A minibinder for a rice Bet v I/Major latex protein domain

The starting design is a helical minibinder of 63 residues, set against a Bet v I/Major latex protein domain-containing protein from Oryza.

Target sequence: MEYMRRFHRHEIGSNQCNSFIAKHVRAPLQNVWSLVRRFDQPQIYKPFVRKCVMRGNVETGSVREIIVQSGLPATRSIERLEFLDDNEYILRGKFIGGDHMLKVIDGQPGTVVIESFVVDIPEENTKEDICYFVENLLRCNLRTLADVSEESLASPC

Starting binder: MTLIELLDEMLREAKTHEQRARVLRTGKKFIFKNSKSKEERDAAMAELMDAFAQVPPLPGEKQ

The binder lays its first two helices across a target helix and nearby loops. At its N-terminal end, Met1, Leu3 and Leu6 cover a patch that includes the target's Pro47, Phe48, Gly71 and Phe133. Further along, the binder meets the target's aromatic Tyr132 and Phe133 and its charged Asp129 and Arg143.

All structures and outcomes here are computed predictions, with no experimental measurement behind them. Each variant is built on the running best, initially the starting design, and compared with it. Mutations always refer to the binder.

We begin with Met10→Asn/Gln19→Ser. Met10, in helix 1, rests against the target's Tyr132, Phe133 and Asn136, while Gln19, in helix 2, touches Tyr132. With these mutations in place, the binder is predicted to fall far short of the running best. No reliable bound arrangement emerges. Shortening two neighbours of Tyr132 may leave that ring poorly covered, but neither mutation can be blamed individually.

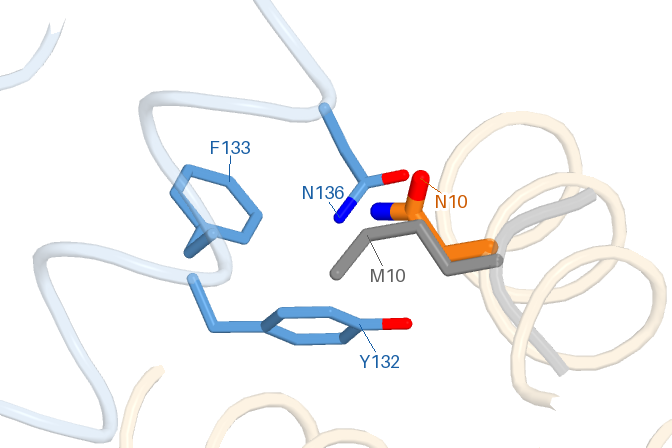
Met10→Asn, overlaid on the earlier pose near target Tyr132, Phe133 and Asn136, with the old side chain gray, the new one orange and target residues blue. Here and below, any dashes link polar atoms that lie close in one sampled model; a bond that most other predictions lack is treated as absent in the text.

Arg25→Asn changes a helix 2 residue that forms a salt bridge with the target's Asp129. The prediction is much looser binding, with no dependable pose. Asparagine lacks both the charge and the reach of arginine, so this single mutation suggests that the salt bridge is an important anchor.

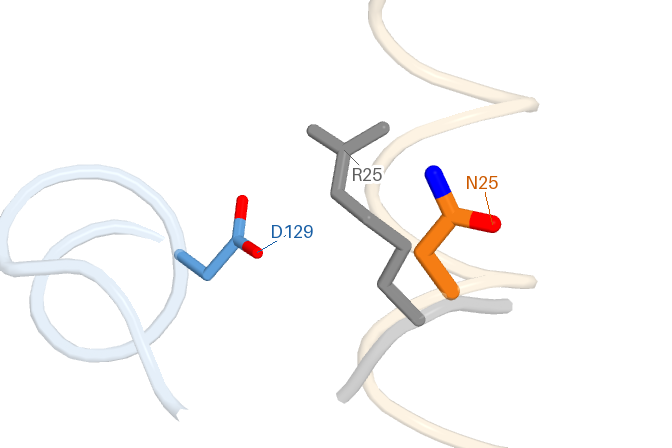
Arg25→Asn beside target Asp129.

Next is Thr2→Met/Arg22→Glu. Thr2, in the N-terminal loop, grazes the target's Phe48, Gln69 and Ser70. Arg22, in helix 2, lies against Glu128, Asp129 and Tyr132 and pairs its charge with Asp129. Predicted binding strength is far lower than for the running best, and the binder's placement becomes uncertain. A carboxylate facing two acidic residues is a plausible cause, although Met2 may contribute.

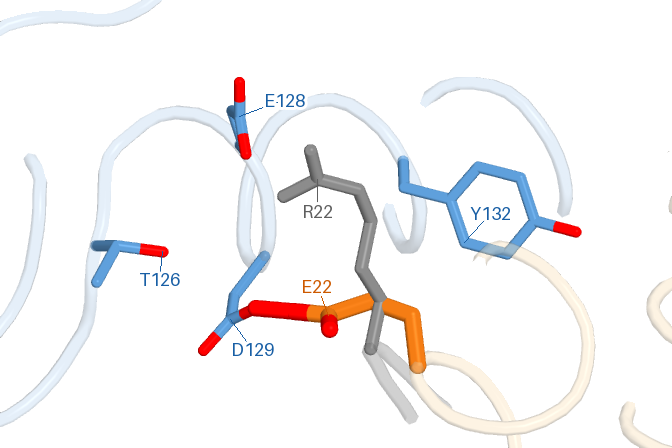
Arg22→Glu among target Thr126, Glu128, Asp129 and Tyr132.

Glu9→Gln/Arg22→Ser alters two salt bridges, from Glu9 in helix 1 to the target's Arg143 and from Arg22 to Asp129. In the model, this pair makes the binder stick more tightly, and it becomes the running best. Gln9 only brushes Cys140 and Arg143, Ser22 hydrogen-bonds to Asp129, and the binder's Val23 loses contact with Tyr132. A compact hydroxyl may suit Asp129 while Arg25 supplies the positive charge, but the gain belongs to the two mutations together.

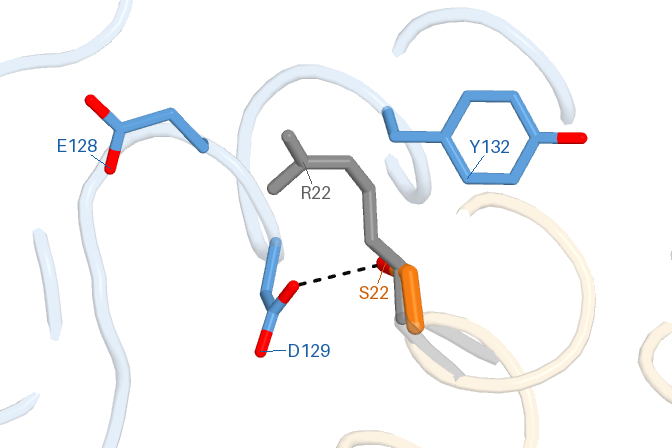
Arg22→Ser beside target Glu128, Asp129 and Tyr132.

Arg41→Ala falls in helix 3, where the arginine makes no lasting contact with the target. The variant is expected to bind about as strongly as the running best, which stays unchanged. Alanine makes no lasting contact either, as fits a position outside the interface.

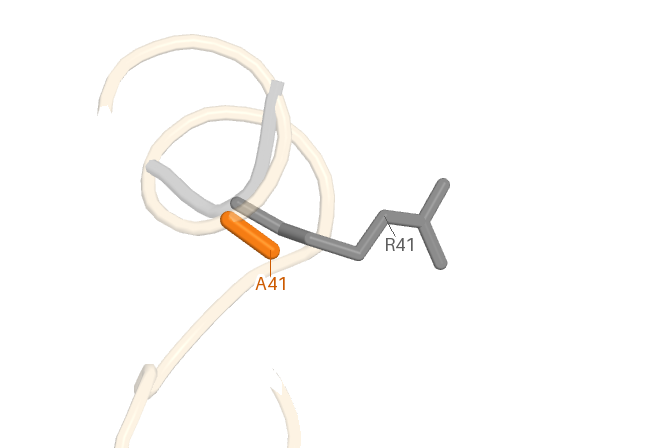
Arg41→Ala, with no target residue close enough to draw.

Met10→Ser replaces the methionine lying against the target's Tyr132, Phe133 and Asn136. The binder is predicted to bind better, and this mutation is carried forward. Ser10 sits against Asn136 and hydrogen-bonds to it. Elsewhere, the binder's Leu6 gains contact with Asn136, Val23 with Tyr132 and Thr26 with Asp129, while Phe30 loses Ile130. A small polar side chain may let the helices settle differently while satisfying the target's amide. The earlier Asn10/Ser19 result therefore cannot be read as a need for methionine.

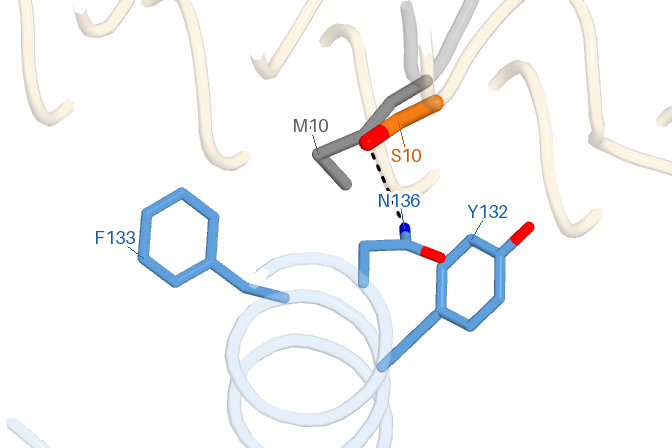
Met10→Ser beside target Tyr132, Phe133 and Asn136.

Phe30→Tyr adds a hydroxyl to a helix 2 ring that nestles against the target's Pro73 and Phe133. With tyrosine in place, the modelled binder underperforms the running best by a wide margin. It adopts a different pose, in which Tyr30 has no persistent target contact. This nonpolar site probably accommodates a polar group poorly, even on an otherwise identical ring.

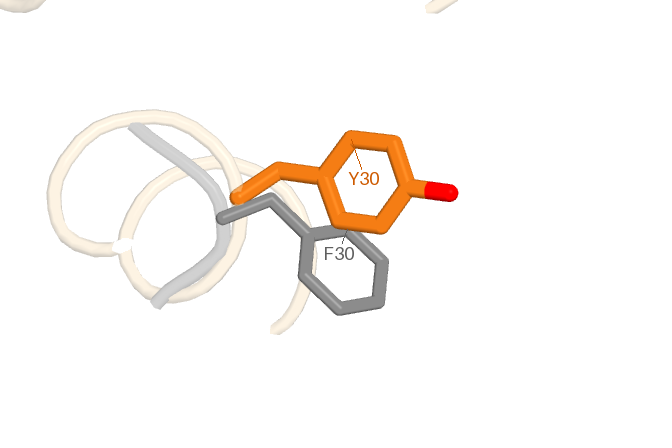
Phe30→Tyr, with the old binder overlaid on the new pose and no target residue close enough to draw.

Consider Asn34→Gly/Ser35→Ala. Asn34, at the end of helix 2, hydrogen-bonds to the backbone of the target's Gly71 and Leu72, whereas Ser35, in the following loop, has no steady partner. Predicted binding is essentially indistinguishable from the running best, so the pair is not kept. Neither new residue holds a target contact, suggesting that the hydrogen bonds at this edge add little.

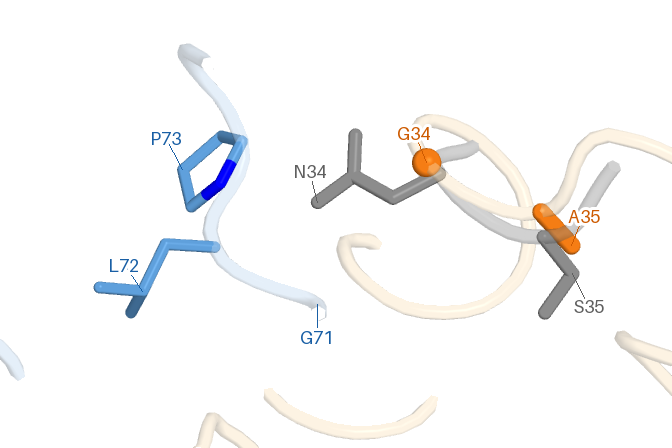
Asn34→Gly/Ser35→Ala near target Gly71, Leu72 and Pro73.

Gln19→Glu/Ser22→Arg changes the glutamine touching the target's Tyr132 and the serine bonded to Asp129. Computed binding strength is far below that of the running best, and no convincing pose is found. Glu19 brings negative charge toward an acidic region, and Arg22 may no longer fit alongside the mutations already adopted. Arginine was accommodated in the starting design, so its effect may depend on its neighbours.

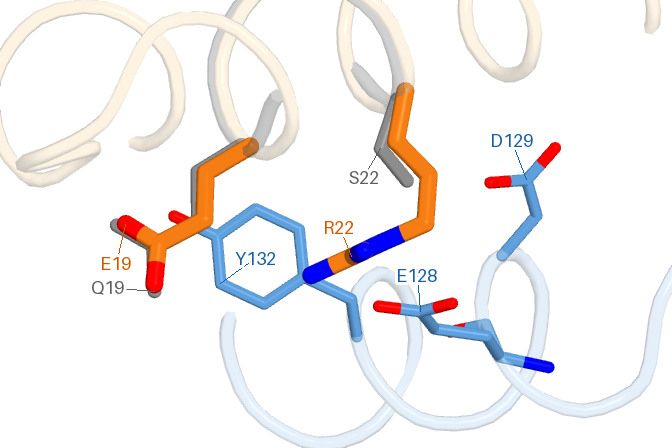
Gln19→Glu/Ser22→Arg, overlaid on the earlier pose near target Glu128, Asp129 and Tyr132.

Asn34→Gly now appears alone, removing the side chain that bonds to the target's Gly71 and Leu72 backbone. By prediction, the binder sticks much as before, and the running best stands. Gly34 makes no stable contact, so Ala35 was probably not masking a loss in the earlier pair. Exposed hydrogen bonds often yield little because water can replace them.

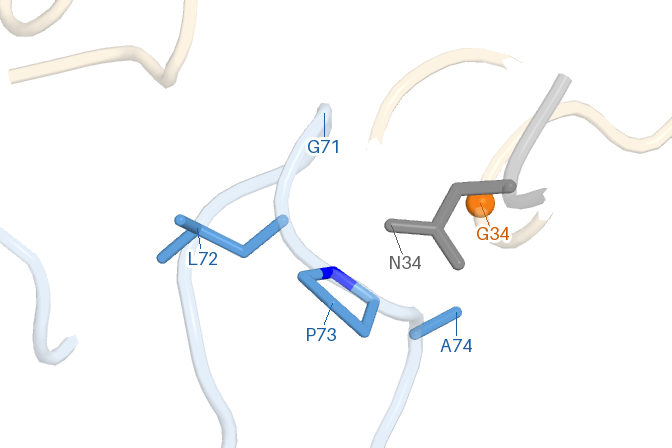
Asn34→Gly near target Gly71, Leu72, Pro73 and Ala74.

In Ala14→Arg/Ser22→Gly, the original loop alanine just reaches the target's Tyr132, and the serine bonds to Asp129. This variant is expected to bind much less strongly. Its position on the target cannot be assigned with confidence. Glycine gives up the hydroxyl and tends to destabilize helices, while arginine may crowd Tyr132; either could be responsible.

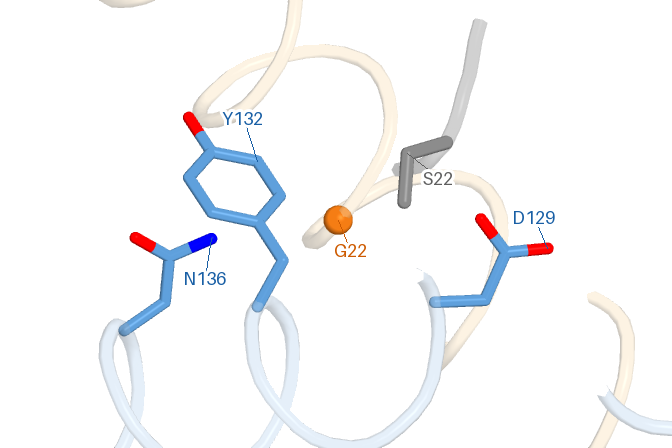
Ser22→Gly, overlaid on the earlier pose near target Asp129, Tyr132 and Asn136.

Lys29→Ala shortens a helix 2 side chain that hydrogen-bonds to the backbone of the target's Glu124. Predicted binding is about the same, and the mutation is not adopted. Ala29 only skims Glu124 and Asn125. A bond from a flexible lysine to a loop apparently contributes little here, in contrast to the salt bridge from Arg25.

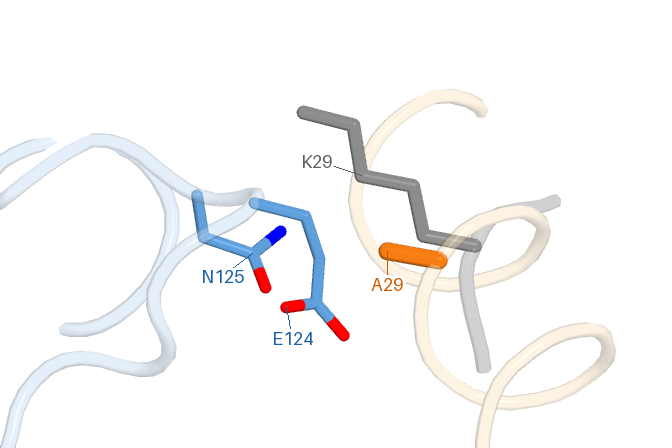
Lys29→Ala beside target Glu124 and Asn125.

Phe30→Asn puts a small amide in place of the ring that contacts the target's Pro73 and Phe133. The modelled binder falls well below the running best, a large loss. The pose changes again, and Asn30 finds no steady partner. Together with the tyrosine result, this suggests that the site favors a bulky, wholly nonpolar side chain.

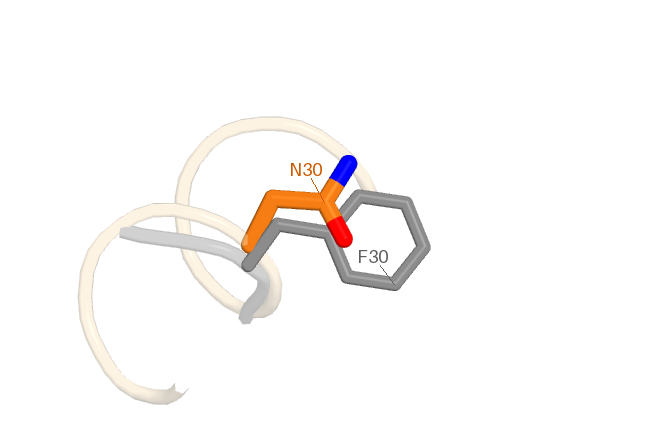
Phe30→Asn, with the old binder overlaid on the new pose and no target residue close enough to draw.

Thr2→Leu/Gln19→Phe makes two positions more hydrophobic. Thr2 lightly touches the target's Phe48 and Ser70, and Gln19 leans on Tyr132. The prediction is far looser binding, without a trustworthy pose. A rigid ring might crowd Tyr132, or leucine might disrupt the start of helix 1, which threonine can cap. There are no new contacts to help decide between these ideas.

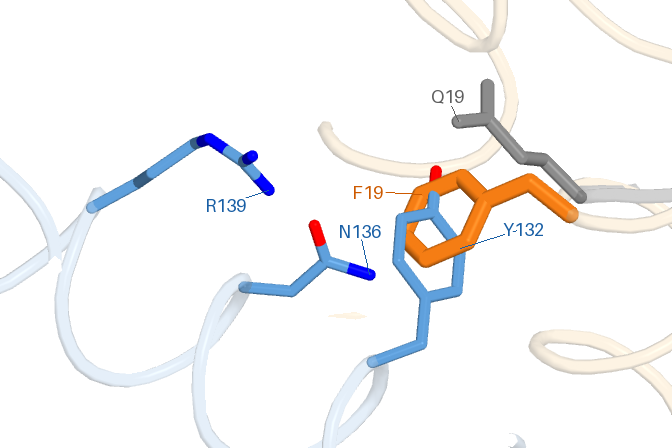
Gln19→Phe, overlaid on the earlier pose near target Tyr132, Asn136 and Arg139.

Asn34→Leu substitutes a nonpolar side chain for the amide bonded to the target's Gly71 and Leu72 backbone. Computed binding strength is roughly level with the running best, which is retained. Leu34 rests on Leu72 and Pro73. Since asparagine, glycine and leucine fare alike, neither hydrogen bonding nor packing seems to matter much at this position.

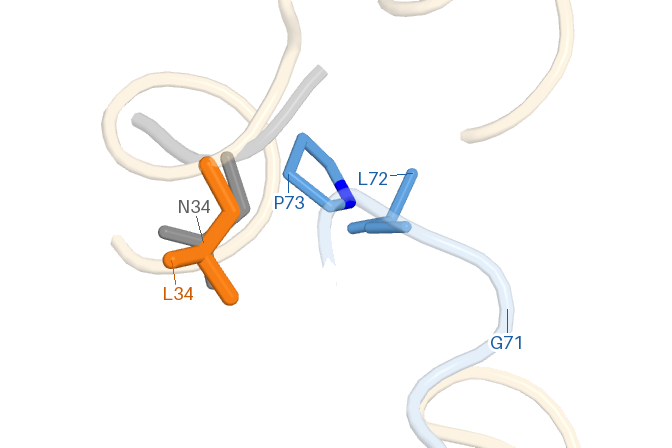
Asn34→Leu beside target Gly71, Leu72 and Pro73.

Ser10→Met/Gln19→Glu changes the serine bonded to the target's Asn136 and the glutamine against Tyr132. Together they are predicted to make the binder stick less tightly. Met10 again contacts Tyr132, Phe133 and Asn136, and Glu19 still touches Tyr132, but Leu6 loses Asn136 and Thr26 loses Asp129. Both of those contacts arrived with Ser10, so returning to methionine probably explains at least part of the decline. The share due to Glu19 is unresolved.

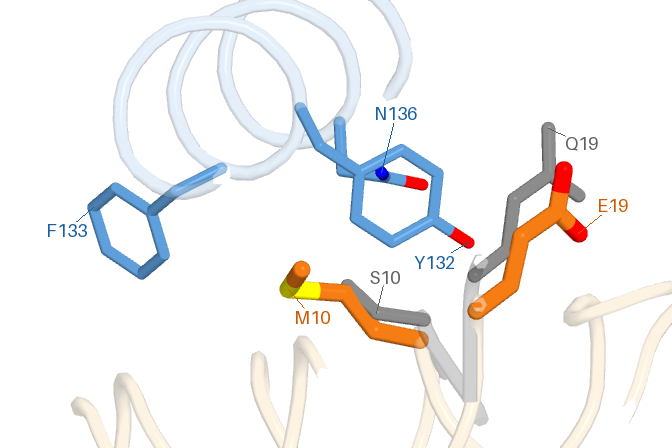
Ser10→Met/Gln19→Glu beside target Tyr132, Phe133 and Asn136.

The best design overall carries Glu9→Gln/Met10→Ser/Arg22→Ser. It is predicted to bind better than the starting design, with a confidently modelled interface.

Final binder: MTLIELLDQSLREAKTHEQRASVLRTGKKFIFKNSKSKEERDAAMAELMDAFAQVPPLPGEKQ

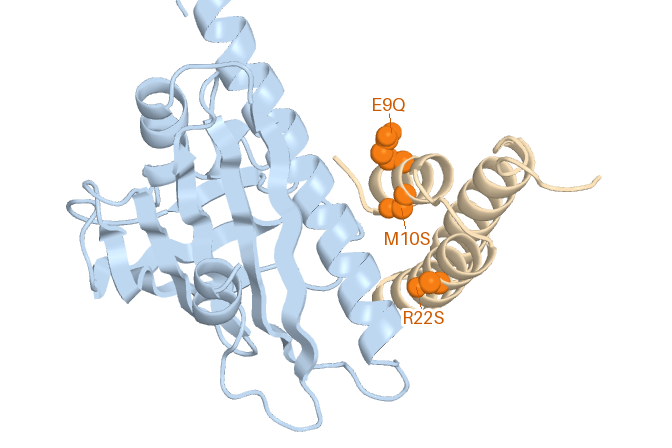
The final complex, with the target pale blue, the binder pale orange and the side chains that differ from the start shown as orange spheres.

For this target, the predictions favor a nonpolar contact surface flanked by specific polar partners. The clearest preferences are the binder's Phe30 against target Pro73 and Phe133, a long positive side chain at 25 for Asp129, and a small hydroxyl at 10 for Asn136. Serine at 22 also partners Asp129, though it was introduced together with Gln9. The binder's Met1, Leu3 and Leu6 cover the target's Phe48 and Phe133 region, and Glu13 pairs with Arg143, but none of these was varied.

The predictions argue against polar replacements for Phe30 and against losing Arg25. Less certainly, they discourage glutamate or glycine at 22, and replacing Gln19 beside target Tyr132 or Thr2 at the helix start, all changes tested only in pairs. Binder positions 29, 34, 35 and 41 tolerate the substitutions tried, making them the most promising places to adjust other properties while preserving predicted binding.